# Mutating an antibody Fv against nucleoid-associated protein BWX54_00599

The target is nucleoid-associated protein BWX54_00599, from the PVC group: MANFMKMMKQAADMQKNMAKAQEALAALELEHSAGGGAVRVTITGDGNITAIRLDPALVQGGDVEMLEDLLLTAVRGAQDQARETAATEMKKLTAGLNLPPGFGL

The starting Fv (H: heavy, L: light, each numbered sequentially; target residues take no prefix): VH: EVQLVQSGAEVKKPGASVKVSCKASGYTFTSLPMHWVRQAPGQGLEWIGGILPYDGKPFYRRKFQGRVTMTADTSTSTVYMELSSLRSEDTAVYYCARVYMRRRKLKVYWGQGTLVTVSS VL: DVQVTQSPSSLSASVGDRVTITCRSSQSDSPIIVSKILSWYLHKPGKAPQLLIYESSKRASGVPDRFSGSGSGTDFTLTISSLQPEDFATYYCQQEVPRLWTFGQGTKVEIK

Here is the predicted structure of the unmutated complex.
Amino acid sequence: MANFMKMMKQAADMQKNMAKAQEALAALELEHSAGGGAVRVTITGDGNITAIRLDPALVQGGDVEMLEDLLLTAVRGAQDQARETAATEMKKLTAGLNLPPGFGL
Amino acid sequence: EVQLVQSGAEVKKPGASVKVSCKASGYTFTSLPMHWVRQAPGQGLEWIGGILPYDGKPFYRRKFQGRVTMTADTSTSTVYMELSSLRSEDTAVYYCARVYMRRRKLKVYWGQGTLVTVSS
Amino acid sequence: DVQVTQSPSSLSASVGDRVTITCRSSQSDSPIIVSKILSWYLHKPGKAPQLLIYESSKRASGVPDRFSGSGSGTDFTLTISSLQPEDFATYYCQQEVPRLWTFGQGTKVEIK
């Protein structure tokens, strides 16, 4: 009885912490840029792209291949940053848990 | 082929100003910033600032704010860096540098360097 | 201002040694987390700096595969897996956020 109630309390606390972490990730604003700021992408911690900003000089320069390269670099970089940030926060929350074998966190 | 060619070595007295040029060739000049970096004897690389030639808007490291002026002349594909109120600590090799990306491969092109000597 | 701390400031090594250089950047208090784009340069006296690694881990064109970069966030590492005679030089990390370049203090790699 005492061990079961302790485990229920720990599970409830963990669920609450994970919900707070997900809410915090969705509220994070991350920015990744390419070309020294010529392309800037804003993304949330949970991976939602919310803005793309282009330097007018990049557009008016007429080099579409460079524009496409910088856009791809900035977008992929933003996605990677969000993924790494979320993975780091999840590792902090699961530190010290006694998870069953094969539990993928 | 992208080349950045800088003006020649300069000797200046304390309190004077120096203006170094950097001419770009083989590339569309206006799309990305030109940067300035220096290295004093026995010291590491130090970023001074940069300029976007398209709109002529510079951005400076705070340490240099008020002493440095960067300008661009798009008709000659040349940027300039002027450093005023020179001190002996400003003795350095000054480099211009530009980042270029094509097919997701990044290159950084550097000028040959300009030695500026500040001595009485 | 962003601070970038590179370590060690110098090291002595022999041909064939594995060399590791670290770079750490300061944290920002901004509500927007701007990613830091990290590059590594090789610099020899009388020559312009040479780009080795960009975006933390991507090798620049022509750079041998013994050079590798890793890390994210605030902590980054350059590794030379087997030092060659031409690798004795000063190495700099360089952090970029929009319109701001910051160089580390440099690491001089010398012959033991």

All structures and effects on binding here come from computation, not from experiment.

## Trial 1

Q: What happens on mutating H:Arg102 to Asn and L:Pro98 to Trp?

A: The pair is predicted to be deleterious, so the starting design stays. H:Arg102 forms salt bridges with target Asp63 and Glu65, while L:Pro98 rests against Ser33, Gly37 and Arg40. The variant cannot be placed reliably, but lost charge or the bulk of tryptophan could be responsible.

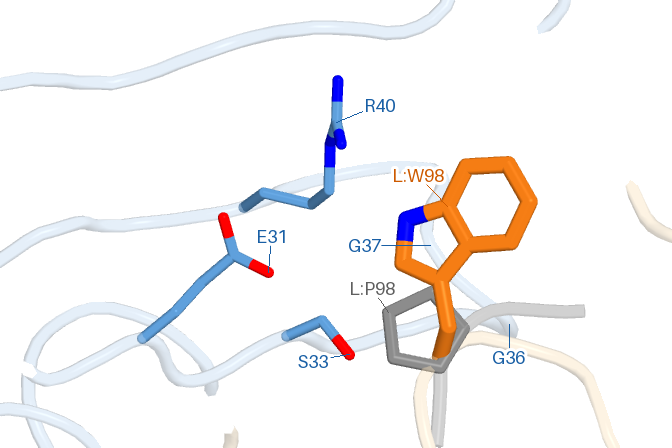
L:Pro98 to Trp near target Ser33, Gly37 and Arg40, with the old side chain gray, the new one orange and target residues blue. The close-ups each come from a single predicted structure, whose polar contacts are dashed; the discussion ignores those that don't recur across predictions.

## Trial 2

Q: How does L:Arg99 to Tyr compare with the starting design?

A: It is more likely to bind, by the model, and becomes the best design so far. Arginine pairs with target Asp55 but sits near the positive Arg40. Tyrosine hydrogen-bonds to Asp55 and lies against Gly36 and Gly37, bonding to their backbone. A neutral ring probably suits this exposed glycine loop while avoiding the repulsion.

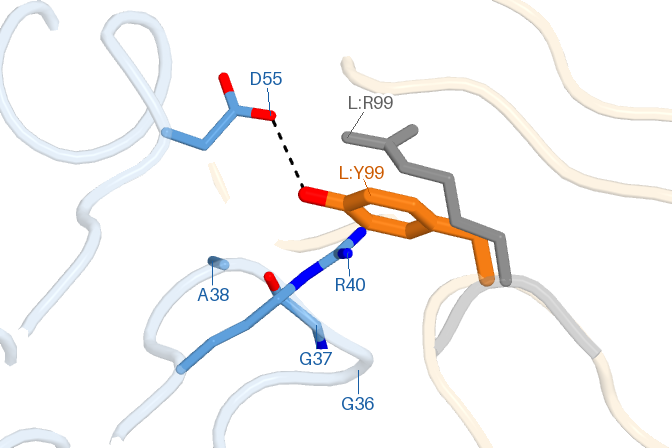
L:Arg99 to Tyr with target Gly36, Gly37, Arg40 and Asp55.

## Trial 3

Q: What is the effect of H:Leu52 to His?

A: It is predicted to be neutral and is not kept. In CDR-H2, leucine only grazes target Asp55, and histidine similarly brushes Asp55 and Ala57. Elsewhere, L:Tyr99 loses its packing against Gly36. With such light contact, position 52 seems to have little at stake.

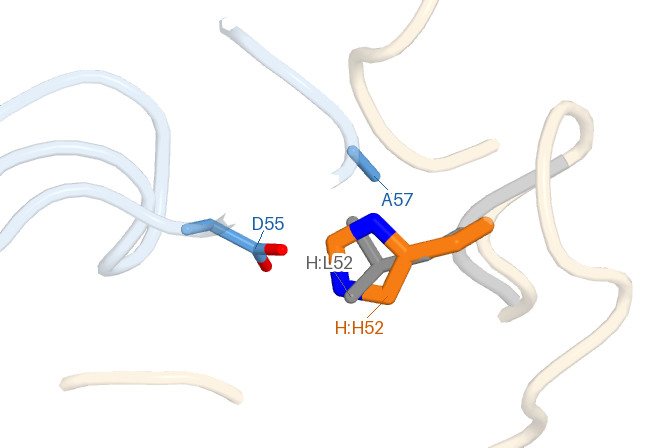
H:Leu52 to His beside target Asp55 and Ala57.

## Trial 4

Q: How does the design respond to L:Ile37 to Thr?

A: The model finds it much less likely to bind, so isoleucine stays. Either side chain makes only marginal contact with target His32 and Ser33, so the contacts do not explain the drop. One possibility is that the hydrophobic isoleucine helps shape CDR-L1.

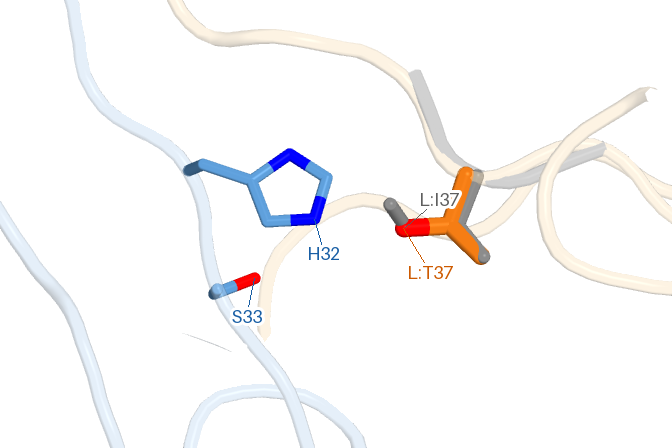
L:Ile37 to Thr beside target His32 and Ser33.

## Trial 5

Q: What follows from L:Asp29 to Asn, L:Glu55 to Gln and L:Glu96 to Asp?

A: Together they are predicted to be beneficial, and all are carried forward. In CDR-L2, L:Glu55 hardly reaches target Thr73, whereas glutamine packs against it and hydrogen-bonds to His32 and the Ser33 backbone. Position 29 remains off the interface, and position 96 still just skims Gly36.

Elsewhere, CDR-H3 gains backbone hydrogen bonds to target Glu65 and Asp69, while some packing shifts. Glutamine's amide, which can donate hydrogen bonds as glutamate cannot, is a plausible contributor, though it is not tested alone.

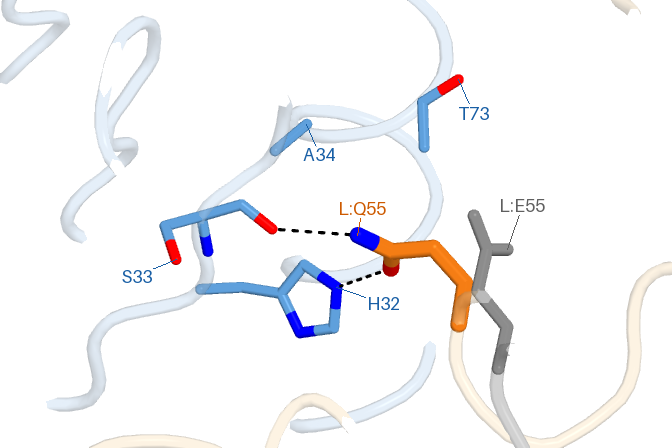
L:Glu55 to Gln among target His32, Ser33, Ala34 and Thr73.

## Trial 6

Q: What do L:Val34 to Arg and L:Leu38 to Ile do?

A: They make binding more likely, by the model, and both join the best design so far. L:Val34 only brushes target Glu31 and Gln81, while arginine lies along Glu31 and forms a salt bridge with it. Position 38 has no lasting target contact either way. The charge pair may explain the gain, although an indirect effect of isoleucine is possible.

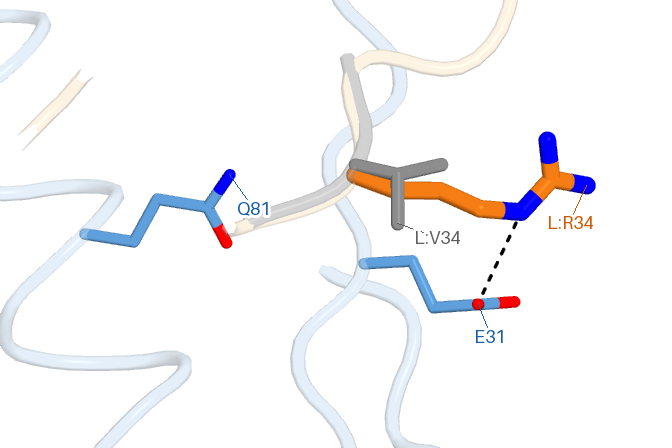
L:Val34 to Arg with target Glu31 and Gln81.

## Trial 7

Q: How do H:Arg104 to Glu, L:Pro98 to Ser and L:Tyr99 to Asn fare?

A: The set is predicted to be strongly deleterious and is dropped. Beforehand, H:Arg104 packs against target Leu72 and bonds through its backbone to Asp69, L:Pro98 meets Gly37, and L:Tyr99 lightly touches Gly36 and Asp55. No dependable complex emerges for the variant. Glutamate may be repelled by the acidic helix, and losing the tyrosine ring could add to the cost.

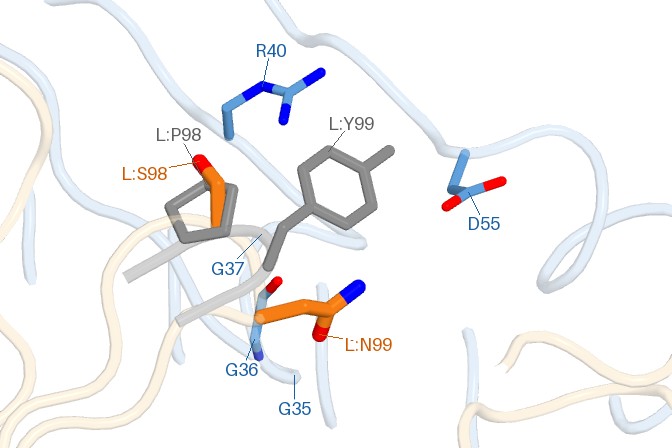
L:Pro98 to Ser and L:Tyr99 to Asn, overlaid on the earlier design's pose, near target Gly36, Gly37 and Asp55.

## Trial 8

Q: What comes of H:Arg103 to Lys with L:Ser35 to Glu?

A: Binding becomes much less likely, by the model, and neither is kept. Lysine preserves the backbone hydrogen bonds to target Glu65 and Asp69. Glutamate retains the backbone pairing with Glu31, but loses serine's hydrogen bonds to His32 and Gln81 and brings negative charge near Glu84. This makes the light-chain mutation the likelier cause.

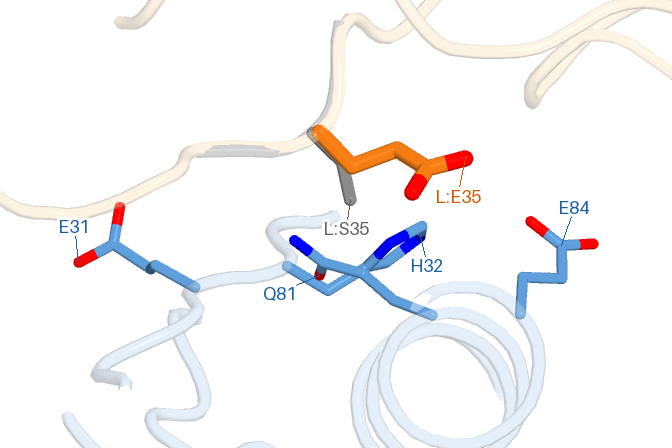
L:Ser35 to Glu among target Glu31, His32, Gln81 and Glu84.

## Trial 9

Q: What happens with L:Ser35 to Leu and L:Ile37 to Ser?

A: A strongly deleterious effect is predicted, so the best design so far stands. Both original residues lie against target His32, and L:Ser35 hydrogen-bonds to it and to Gln81. The variant's placement is uncertain. Leucine cannot make side-chain hydrogen bonds and may crowd the site, while serine at 37 offers less hydrophobic surface.

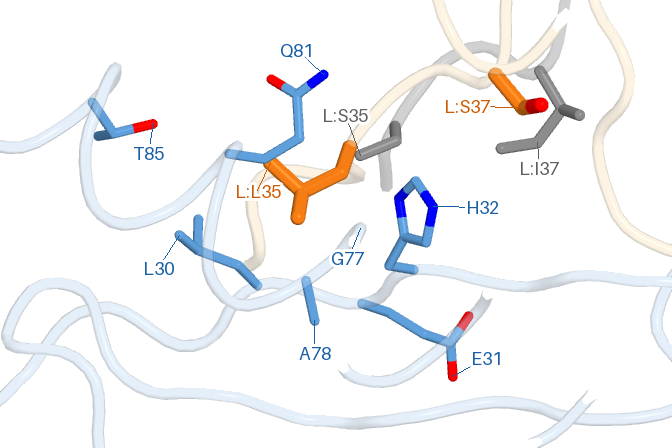
L:Ser35 to Leu and L:Ile37 to Ser near target Glu31, His32 and Gln81.

## Trial 10

Q: What is the result of H:Thr28 to Ile and L:Gln55 to Glu?

A: This variant is less likely to bind, by the model, and is set aside. H:Thr28 touches target Asp63 and Met66, whereas isoleucine makes no stable contact. Restoring L:Glu55 removes the hydrogen bonds to His32 and Ser33, and H:Tyr54 also loses its packing against Ala57 and Gln60. The result fits a preference for glutamine, but either mutation could contribute.

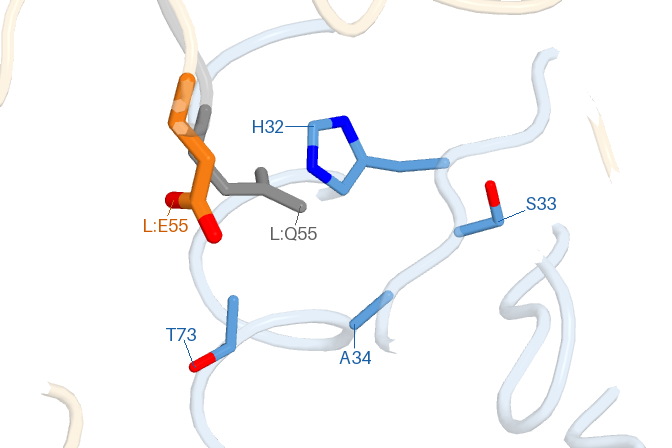
L:Gln55 to Glu with target His32, Ser33, Ala34 and Thr73.

## Trial 11

Q: How do H:Ser31 to Ile and H:Leu32 to Ser affect the design?

A: They are predicted to be highly deleterious and are discarded. In CDR-H1, H:Ser31 sits against target Leu58 and H:Leu32 against Met66. The model settles on no clear arrangement afterwards. Serine at 32 may give up a useful hydrophobic contact, and branched isoleucine may fit poorly at 31.

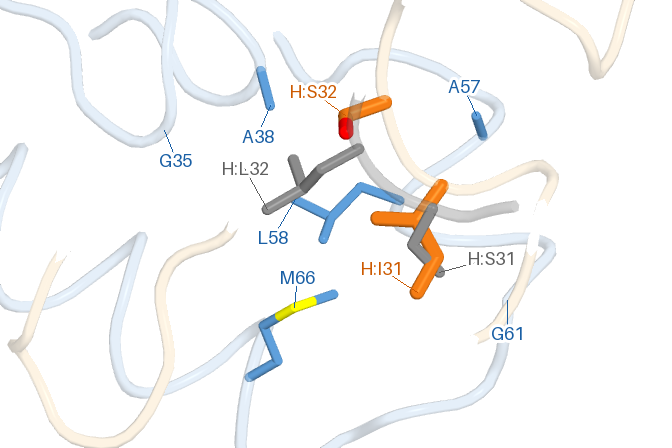
H:Ser31 to Ile and H:Leu32 to Ser near target Gly35, Leu58 and Met66.

## Trial 12

Q: What does combining H:Thr28 to Arg with L:Ile37 to Tyr do?

A: By the model, it leaves the Fv far less likely to bind, and both are rejected. H:Thr28 contacts target Asp63 and Met66, and L:Ile37 contacts His32, but the variant's contacts cannot be assigned with confidence. Both replacements are larger, so crowding is possible. Since variants with smaller polar residues at 37 also fare badly, that site may depend on isoleucine's shape and hydrophobicity.

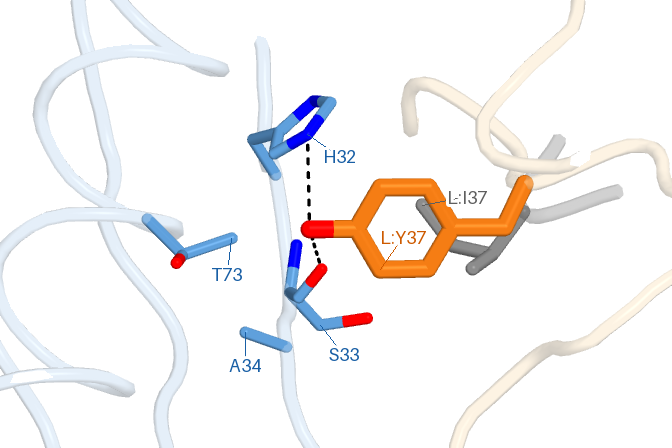
L:Ile37 to Tyr beside target His32, Ser33, Ala34 and Thr73.

## Trial 13

Q: What follows from H:Met101 to Lys and H:Arg104 to Phe?

A: The prediction is strongly deleterious, and CDR-H3 stays as it is. H:Met101 lies against target Asp69 and Leu70, while H:Arg104 engages Asp69 and Leu72 on the same helix. The variant yields no trustworthy structure. Lysine may bury a charge against a partly hydrophobic surface, and phenylalanine removes a flexible, positive side chain near acidic residues.

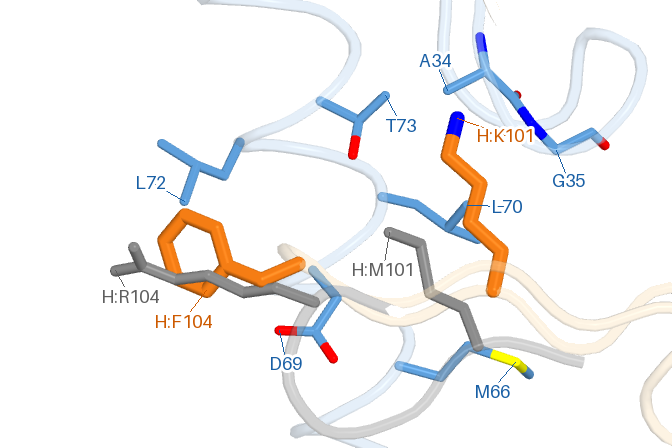
H:Met101 to Lys and H:Arg104 to Phe, overlaid on the earlier design's pose, near target Met66, Asp69, Leu70 and Leu72.

## Trial 14

Q: How do H:Tyr54 to Gly, H:Val99 to Leu and L:Gln55 to Glu turn out?

A: They are predicted to be deleterious, and none is retained. Glycine gives up tyrosine's packing against target Ala57 and Gln60 and its hydrogen bond to Gln60. L:Glu55 again lacks the bonds to His32 and Ser33, and CDR-H3 loses backbone bonds to the helix. H:Leu99 makes a new contact with Gly35, apparently too little to compensate.

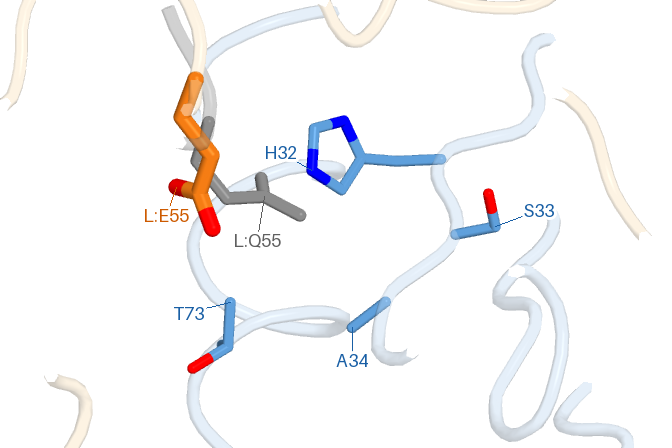
L:Gln55 to Glu near target His32, Ser33 and Thr73.

## Trial 15

Q: What is the effect of H:Tyr54 to Asn with L:Ile33 to Val?

A: The model rates binding as less likely, so the best design so far is unchanged. Asparagine only skims target Ala57 and Gly61 and loses the hydrogen bond to Gln60. Valine keeps isoleucine's backbone bonds to Glu29, Glu31 and Gln81, and its packing against Leu30. The contacts point toward the missing tyrosine, without ruling out a cost from the smaller valine.

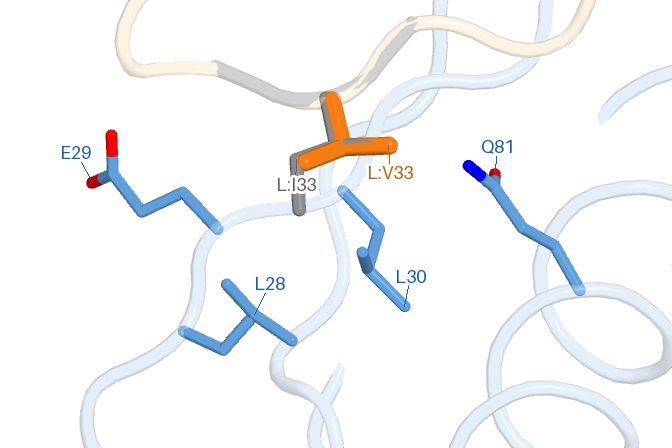
L:Ile33 to Val among target Leu28, Glu29, Leu30 and Gln81.

## Trial 16

Q: What happens on mutating H:Ser31 to Val and H:Met101 to Arg?

A: The pair is predicted to be strongly deleterious and is left behind. The original residues meet target Leu58 and the Asp69–Leu70 stretch, respectively, and where the variant sits is unresolved. As in trials 11 and 13, a branched residue at 31 or a charge at 101 may be unwelcome, though their effects cannot be separated.

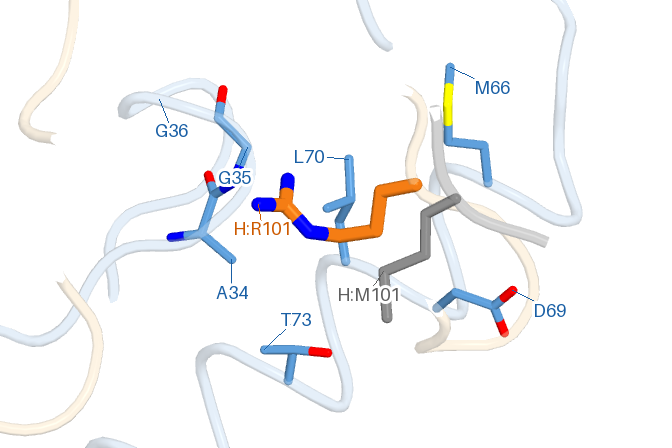
H:Met101 to Arg, overlaid on the earlier design's pose, near target Met66, Asp69 and Leu70.

## Trial 17

Q: What comes of H:Lys57 to Arg and L:Pro98 to Gly?

A: They are predicted to be beneficial, and both are carried forward. H:Lys57 has no consistent target contact, whereas arginine forms a salt bridge with target Asp55. Glycine trades proline's packing against Gly37 for a light touch on Gly36 and Gly37.

Meanwhile, H:Ser31 gains a hydrogen bond to the Leu58 backbone and H:Leu32 reaches Gly35 and Leu70, though H:Tyr54 loses its packing against Ala57. The salt bridge, a more flexible CDR-L3 or both may help the Fv settle.

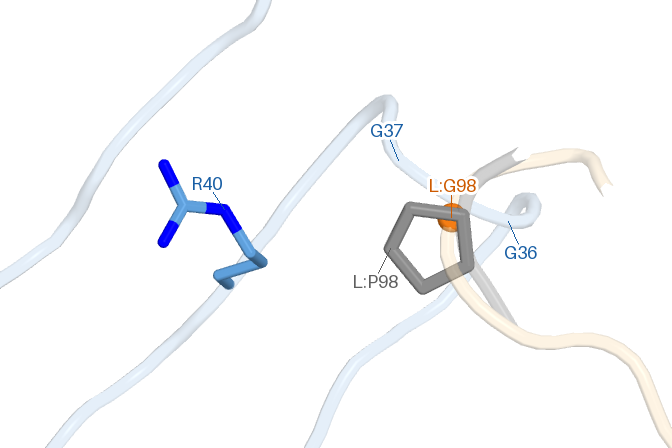
L:Pro98 to Gly beside target Gly36, Gly37 and Arg40.

## Trial 18

Q: How does the design respond to H:Arg102 to Lys and L:Tyr99 to Arg?

A: It is much less likely to bind, by the model, and neither mutation is adopted. Although still positive, lysine loses the salt bridges to target Asp63 and Glu65, perhaps because it lacks arginine's reach and broad guanidinium group. L:Arg99 pairs with Asp55, but gives up tyrosine's packing against Gly37 and Ala38 and again approaches Arg40. Both changes plausibly contribute.

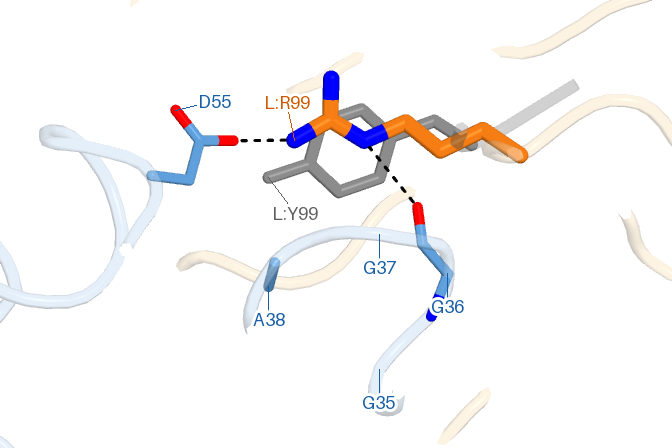
L:Tyr99 to Arg with target Gly36, Gly37, Ala38 and Asp55.

## The resulting design and what the target wants

The best design overall comes from trial 17: VH: EVQLVQSGAEVKKPGASVKVSCKASGYTFTSLPMHWVRQAPGQGLEWIGGILPYDGRPFYRRKFQGRVTMTADTSTSTVYMELSSLRSEDTAVYYCARVYMRRRKLKVYWGQGTLVTVSS VL: DVQVTQSPSSLSASVGDRVTITCRSSQSNSPIIRSKIISWYLHKPGKAPQLLIYQSSKRASGVPDRFSGSGSGTDFTLTISSLQPEDFATYYCQQDVGYLWTFGQGTKVEIK

It carries H:Lys57 to Arg, L:Asp29 to Asn, L:Val34 to Arg, L:Leu38 to Ile, L:Glu55 to Gln, L:Glu96 to Asp, L:Pro98 to Gly and L:Arg99 to Tyr. By the model, it is far more likely to bind than the start, and its interface is predicted with confidence.

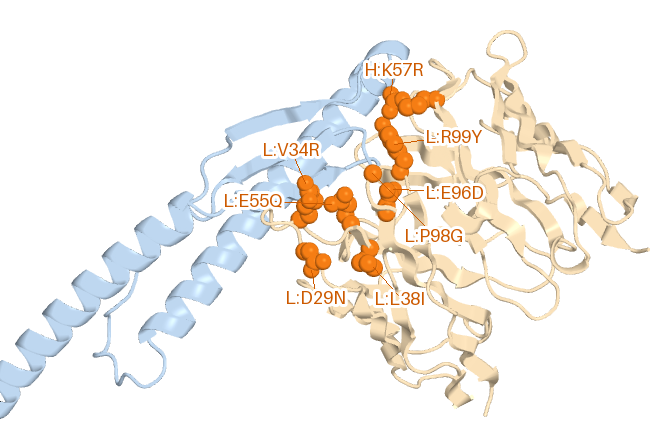
The whole final complex, with the target pale blue, the binder pale orange and side chains that differ from the start as orange spheres.

Along the target strand from Glu29 to Ser33, the predictions favor backbone pairing through L:Ile33 and L:Ser35. Around that pairing they favor a small polar side chain at L:Ser35, a hydrophobic one at L:Ile37, a neutral amide at L:Gln55 and a positive L:Arg34 facing Glu31. The target's glycine loop suits the ring of L:Tyr99, which shares target Asp55 with H:Arg57.

On the helical surface, they favor hydrophobic H:Leu32 and H:Met101 over target Met66 and Leu70, a small H:Ser31 by Leu58 and an aromatic H:Tyr54 near Gly61. H:Arg102 matches the charges of Asp63 and Glu65, while H:Arg103 and H:Arg104 hold the helix through backbone hydrogen bonds.

The predictions disfavor glutamate in place of L:Ser35, L:Gln55 or H:Arg104, positive charge in place of H:Met101 or L:Tyr99, and shorter substitutes for H:Arg102 or H:Tyr54. The preferences for tyrosine over arginine at L:Tyr99 and isoleucine over threonine at L:Ile37 rest on single mutations; the rest are inferred from contacts and combined changes.